# Minibinder design review: a Thermodesulfobium cupin

The target, a Cupin 2 conserved barrel domain protein from Thermodesulfobium: MAKIGNSFEVENKKMEVDGAKGASIRWLITPEDGAPNFAMRMITIEPNGQSPAHSHDFEHEMFVLEGEATVVSDNSETKVSEGSFIFIKPGEFHTVKNTGTKVCRFLCMVPNYSIK

The 84-residue starting binder: GGGEEEEEARRQAFLRRQRRKALRFLATARSRVERELSPESVDYFEIMYDYFKNLASQGSPEIARDAERLRRELEELKARHAAQ

Here is the predicted structure of the unmutated complex.
């Protein structure tokens, strides 16, 4: 049976990782649902907040659903907004800073092997 | 195991490459605070400290030592900025 739901009904968990502030995560689709390849997460970042400052040996594929942010990466600081897509290569340093005045929400897909 | 040794070797090679890159970014962060000790430059330095902490958590004693040095440097920077 298909898993169909509203993202706002999924538990929003505070992110407790170094560099994260005002950031939370909803795990929309995970391996426990039977997804064999990648997980889908929705990240919420409050104004003046940011996602973890890190790099990992896996890629991130992201899509901005709402609001604005600045993506700080290896070689750039780039403003993104609703409709922007973001590809972070394996090994690229990154953090997403909410430099706007409203909540920023984005989808983030990561491969299942990145999840323990 | 051989598979575990190969996986560990790949992880350590990745961490060594990441450390070299992180040190380049750190040099930029140090330059920023040298030019201007400001909330923005201290914040960027703190982001670099967080980056080193994240890399250290992936299993590198060398990067963990880097992170500890950066923790002390960050504390000193914050103290100097507060005294302005």
């Amino acid at each position: 049976m298909a898993k169909i739901g509203n993202s706002f009904e999924v538990e929003n968990k505070k992110m407790e990782v170094d560099g994260a502030k005002g950031a939370s995560i909803r795990w929309l689709i995970t391996p426990e649902d039977g997804a064999p390849n990648f997980a889908m997460r929705m990240i919420t970042i409050e104004p003046n907040g940011q996602s973890p400052a890190h790099s990992h040996d896996f890629e991130h594929e992201m899509f901005v659903l709402e609001g604005e942010a600045t993506v700080v990466s290896d070689n750039s600081e780039t403003k993104v907004s609703e409709g922007s897509f973001i590809f972070i290569k394996p090994g690229e340093f990154h953090t997403v800073k909410n430099t706007g005045t409203k909540v920023c929400r984005f989808l983030c897909m990561v491969p299942n092997y990145s999840i323990k | 195991g051989g598979g575990e040794e190969e996986e560990e070797a790949r992880r350590q090679a990745f961490l060594r490459r990441q450390r070299r890159k992180a040190l380049r970014f750190l040099a930029t962060a140090r330059s920023r605070v040298e030019r201007e000790l400001s909330p923005e430059s201290v914040d960027y330095f703190e982001i670099m400290y967080d980056y080193f902490k994240n890399l250290a958590s992936q299993g590198s004693p060398e990067i963990a030592r880097d992170a500890e040095r950066l923790r002390r440097e960050l504390e000193e920077l914050k103290a100097r900025h507060a005294a302005q």

The target site comprised strand residues V72, E77, T95 and K97 and loop residues V17–G19, Q50, A53–D57, D74, N75 and G91–F93. The binder's first two helices faced it. All structures and binding effects here were computed, not measured in a laboratory. Below, replaced residues are the binder's, and their contact partners are the target's.

## 1. Q18V, I47L, D50Y and Y51W

Initially, Q18 and Y51 hydrogen-bonded to target S55, I47 lay against F93 and K97, and D50 against D18 and G19. Replacing all four appeared in the model to enhance binding, and the set was kept.

W51 retained the hydrogen bond, L47 met T95 and K97, and V18 only grazed the target. Y50 covered the same loop as before, perhaps helping by removing a negative charge beside target D18. Salt bridges to E77 and K97 disappeared.

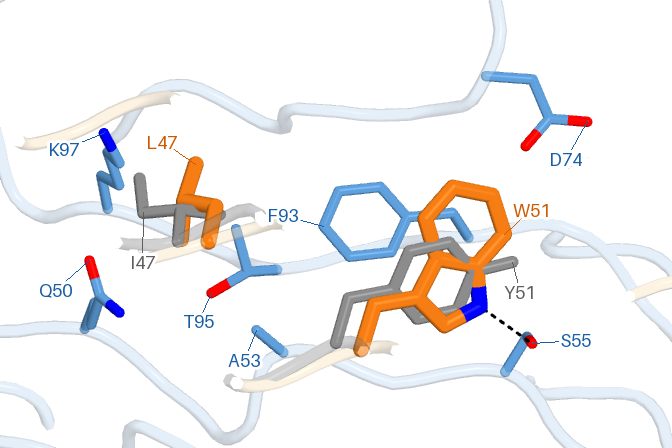
Y51W and I47L near target S55, F93, T95 and K97, with old side chains gray, new ones orange and target residues blue. The close-ups each come from a single predicted structure, whose polar contacts are dashed; a bond that most other predictions lack is treated as absent in the text.

## 2. F14L, L47Y, Y50F and Q58D

Binder F14 rested against H56, D57 and G91, L47 against T95 and K97, and Y50 against D18 and G19; Q58 hydrogen-bonded to the S55 backbone. The variant was predicted to bind far less tightly than the best design so far.

It had no reliable placement on the target, so contacts could not explain the loss.

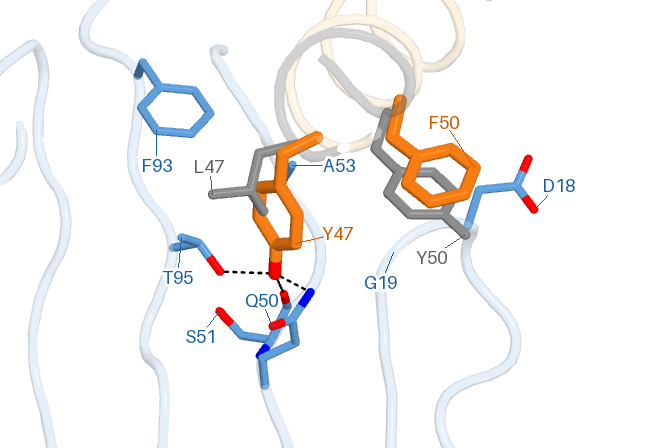
L47Y and Y50F with target D18, G19, F93 and T95.

## 3. V18Q, L47I and W51H

Binder V18 skimmed S55 and G91, L47 touched T95 and K97, and W51 lay across H54, S55 and F93. With these replacements, recognition was expected to deteriorate.

Q18 hydrogen-bonded to S55 and G91, and I47 reached F93. H51 still bonded to S55 but left H54. The added polar contacts may not have repaid the cost of shedding water.

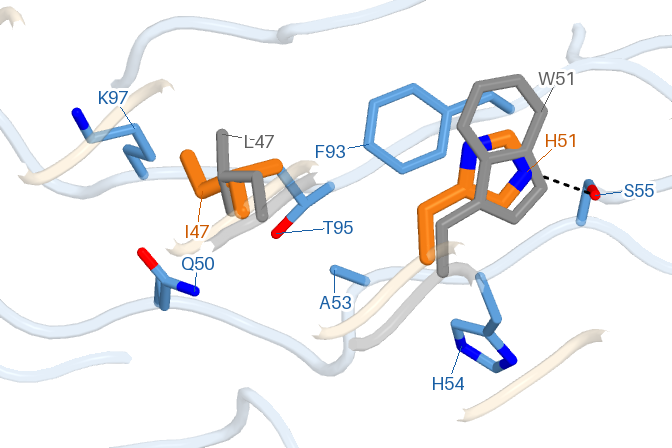
L47I and W51H with target H54, S55, F93 and T95.

## 4. F25L, W51N and R69A

Binder F25 touched D74, W51 both packed and hydrogen-bonded at S55, and R69, on the third helix, had no lasting contact. Engineered into the best design so far, the replacements tightened predicted binding and were carried forward.

L25 stayed against D74, and binder D43 regained its salt bridge to K97. N51 bonded to the backbone of S55 as well as its side chain, while touching F93. A compact amide may suit that loop, although its contribution was not isolated.

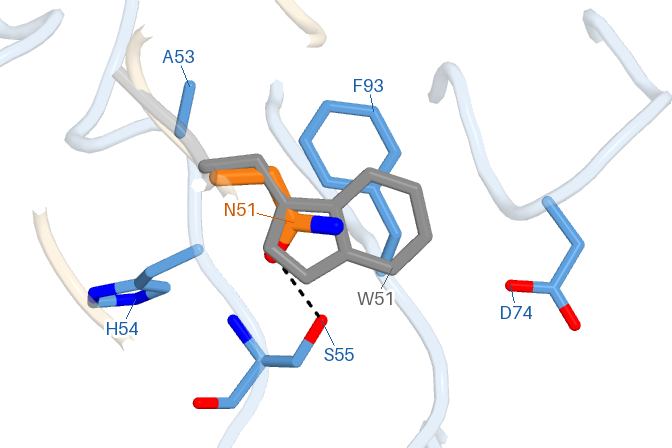
W51N with target H54, S55 and F93.

## 5. E8A, R24E and K53S

Binder E8 and R24 had no steady partners, while K53 formed a salt bridge with D18. In the model, these replacements enhanced binding, and they were kept.

S53 hydrogen-bonded to D18, binder N54 gained a bond to the D18 backbone, and binder L55 met S55, though backbone bonds to G91 and S55 were lost elsewhere. The short serine possibly let the helix settle closer to the loop.

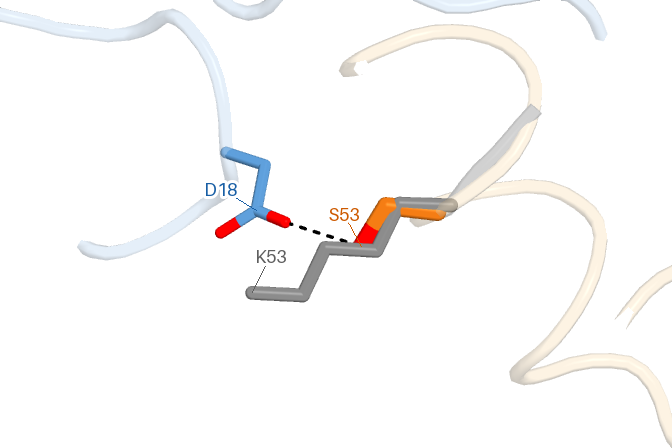
K53S with target D18.

## 6. F14Y

Binder F14 sat against H56, D57 and G91. The tyrosine variant was predicted to bind less tightly than the best design so far.

Y14 gained hydrogen bonds to the H56 and D57 backbone but lost G91. Accommodating the hydroxyl probably shifted the ring from a better fit.

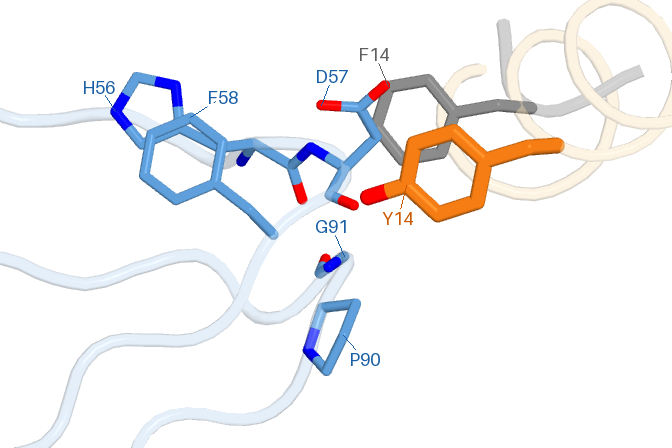
F14Y with target H56, D57 and G91.

## 7. R11N, M48K and Y50F

Binder R11 had no steady contact, M48 touched F93, and Y50 now covered D18, G19 and A53. Recognition was expected to deteriorate sharply with these replacements.

No dependable complex emerged. A charge against hydrophobic F93 or the missing tyrosine hydroxyl could have been responsible.

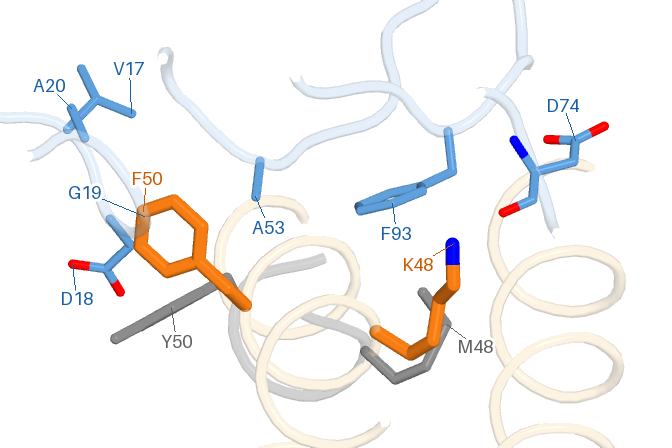
Y50F and M48K near target D18, G19, A53 and F93, with the variant laid onto the earlier design's pose.

## 8. T28Y, Y44H and N51Y

Binder T28 brushed N75, Y44 touched N75 and bonded to the D74 backbone, and N51 bonded to S55. Together, the replacements greatly loosened predicted binding.

Y28 met N75, but H44 lost steady contact. Y51 kept a hydrogen bond to S55 while giving up the backbone bond. Its bulk may have displaced the helix, since binder D43, Y50 and L55 also lost contacts.

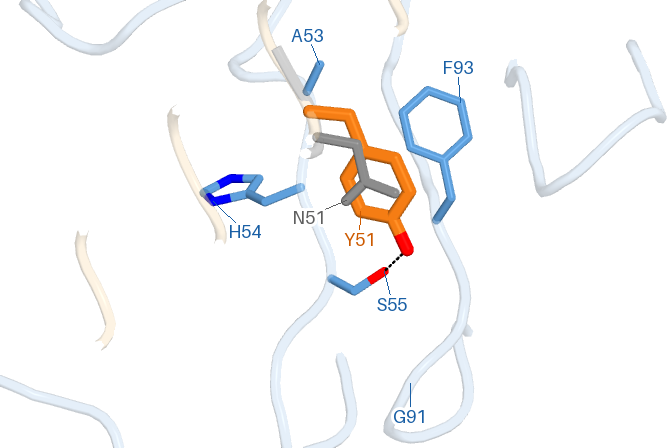
N51Y with target H54, S55 and F93.

## 9. M48I, N51H and S53K

Binder M48 touched F93, N51 hydrogen-bonded to S55, and S53 to D18. As modeled, this combination severely impaired binding.

I48 still met F93 and K53 restored the D18 salt bridge, but H51 made no hydrogen bond to S55. That loss, with the broken bridge from binder D43 to K97, plausibly outweighed the gain.

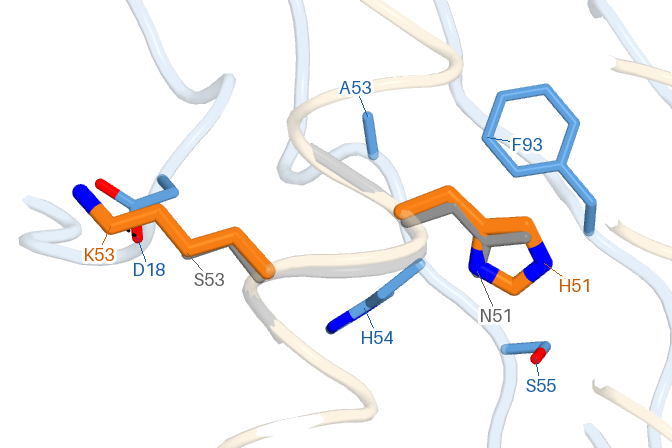
N51H and S53K with target D18, S55 and F93.

## 10. E24R, L47I and N51H

Binder E24 had no steady partner, L47 now lay against F93 and T95, and N51 bonded to S55. The computed complex was much weaker than that of the best design so far.

R24 found no partner, and I47 traded T95 for Q50 and K97. H51 bonded to S55 but not to its backbone, again suggesting that a ring fitted less well than the amide.

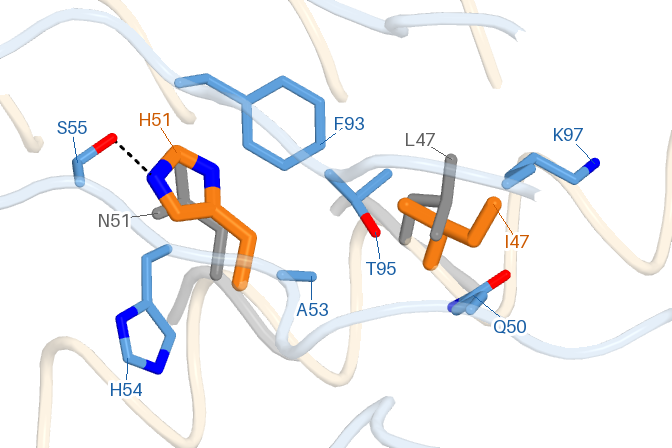
L47I and N51H with target Q50, S55, F93, T95 and K97.

## 11. Y50M

Binder Y50 covered D18, G19 and A53. With methionine there, recognition was expected to deteriorate greatly.

M50 touched the same residues, so its partners did not explain the drop. A flat, rigid ring may cover this glycine-containing loop better than a flexible chain.

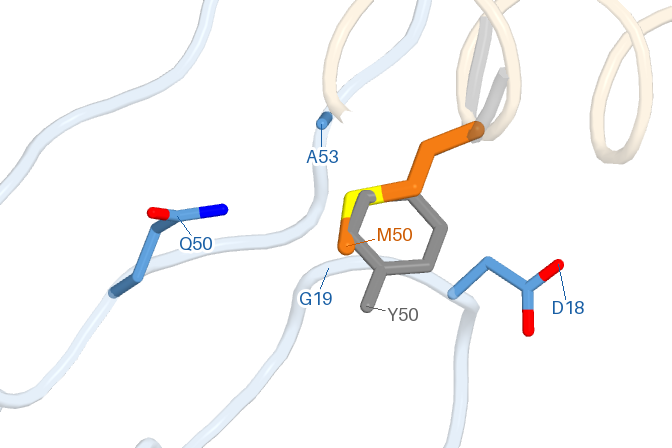
Y50M with target D18, G19 and A53.

## 12. R11Y, S53I, N54Q and Q58M

Binder S53 bonded to D18, and N54 to the D18 and A53 backbone; Q58 grazed S55 and R11 had no steady partner. These replacements markedly loosened predicted binding.

Y11 and M58 reached D57, I53 merely rested against D18, and the longer Q54 bonded to the S55 backbone instead. Losing the hydrogen bonds to D18 and A53 was a likely cost.

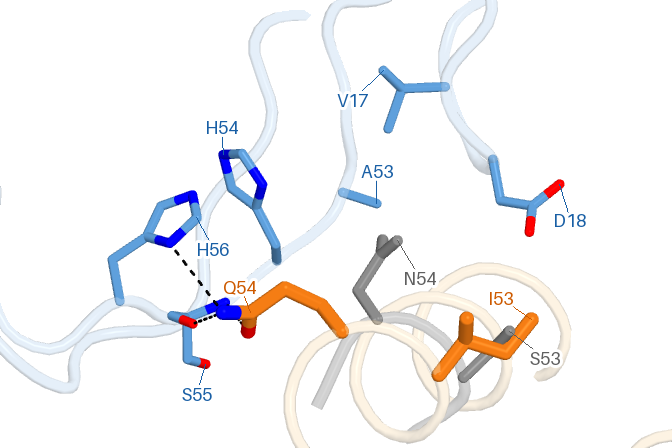
N54Q and S53I with target D18, A53, H54 and S55.

## 13. K21R, L25Y, L47I and N51F

Binder K21 formed a salt bridge with D74, which L25 also touched; L47 met F93 and T95, and N51 bonded to S55. In the model, the set severely impaired binding.

The binder's position was uncertain, leaving the cause open, although a phenylalanine side chain cannot reproduce asparagine's hydrogen bonds.

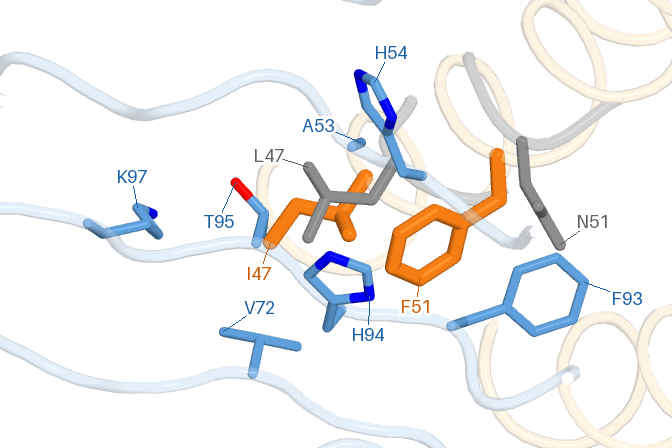
N51F and L47I with target H54, F93, T95 and K97.

## 14. Y44W

Binder Y44 touched N75 and hydrogen-bonded to the D74 backbone. The tryptophan variant was predicted to bind more tightly than the best design so far, and it took over.

W44 gave up that bond but spread across V72, N75 and E77, while binder T28 settled against N75. The larger ring probably buried more surface, including hydrophobic V72.

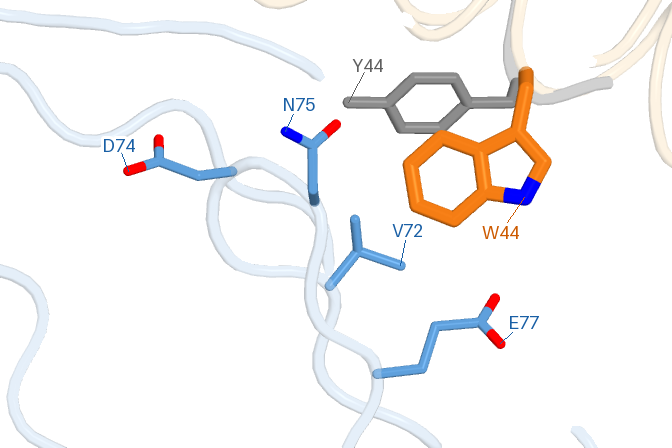
Y44W with target V72, D74, N75 and E77.

## 15. F14L, L25Q, L47I and N51S

Binder F14 touched H56, D57 and G91, L25 touched D74, L47 met F93 and T95, and N51 bonded to S55. With all four replaced, recognition was expected to deteriorate sharply.

No trustworthy arrangement was found, so the loss could not be traced to particular contacts.

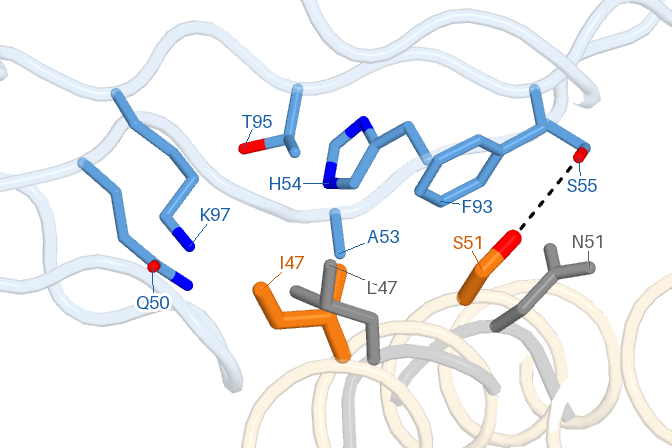
L47I and N51S with target S55, F93 and T95.

## 16. F14L

Binder F14 spanned H56, D57 and G91. On its own, the leucine replacement greatly loosened predicted binding.

L14 reached only D57, and new contacts from binder L15 and N51 did not compensate. Leucine apparently lacked the breadth to span both loops, which may also have hurt designs 2 and 15.

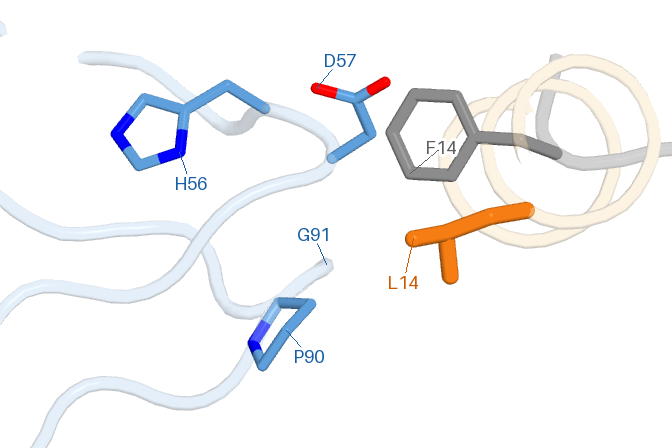
F14L with target H56, D57 and G91.

## 17. L47I, Y50M and L55I

Binder L47 touched F93 and T95, Y50 covered D18, G19 and A53, and L55 met target S55. The model indicated severely impaired binding.

The complex could not be placed with confidence. Y50M had been costly alone, so neither isoleucine could be judged separately.

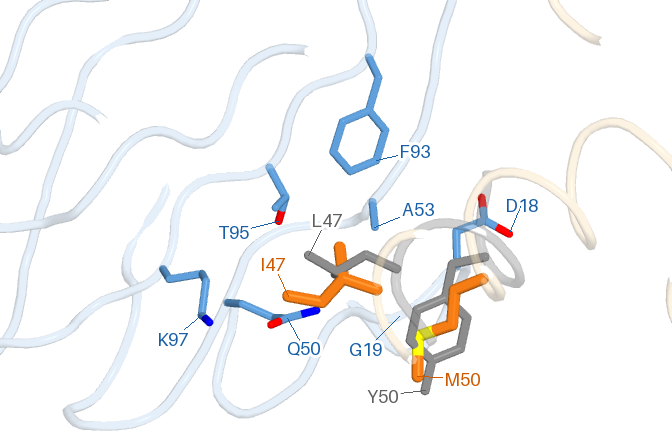
L47I and Y50M with target D18, G19, F93 and T95.

## What the predictions favored

Design 14 was the best overall, with a confidently modeled interface and far better predicted binding than the start. It carried E8A, Q18V, R24E, F25L, Y44W, I47L, D50Y, Y51N, K53S and R69A.

Its sequence: GGGEEEEAARRQAFLRRVRRKALELLATARSRVERELSPESVDWFELMYYNFSNLASQGSPEIARDAEALRRELEELKARHAAQ

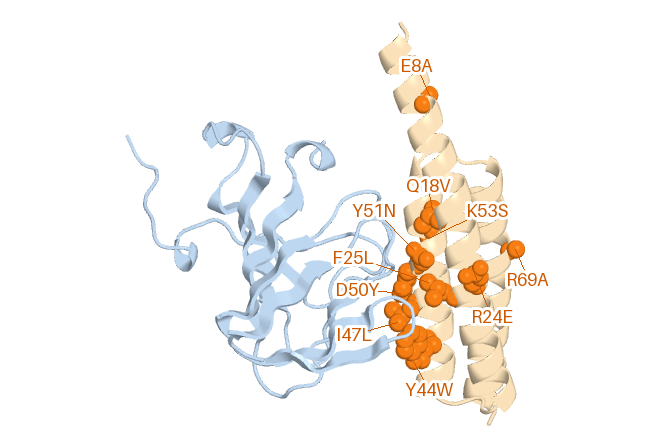
The final complex, with the target pale blue, the binder pale orange and side chains that differ from the start as orange spheres.

Single replacements gave the firmest guidance, favoring aromatic side chains at three binder positions: F14 against target H56, D57 and G91; W44 over V72, N75 and E77; and Y50 over D18, G19 and A53.

With less certainty, since these changed only in groups, the predictions favored short polar side chains at the loops: binder N51 for target S55, S53 for D18, and N54 for the D18 and A53 backbone. Hydrophobic L47 and M48 covered target F93, while binder K21 and D43 paired with the opposite charges of D74 and K97.

The predictions argued against leucine or tyrosine at binder position 14 and methionine at 50. Combinations that replaced N51, put isoleucine back at 47 or placed lysine at 48 also fared poorly. An added hydrogen bond or salt bridge was no guarantee of better predicted binding when it came at the expense of an existing fit.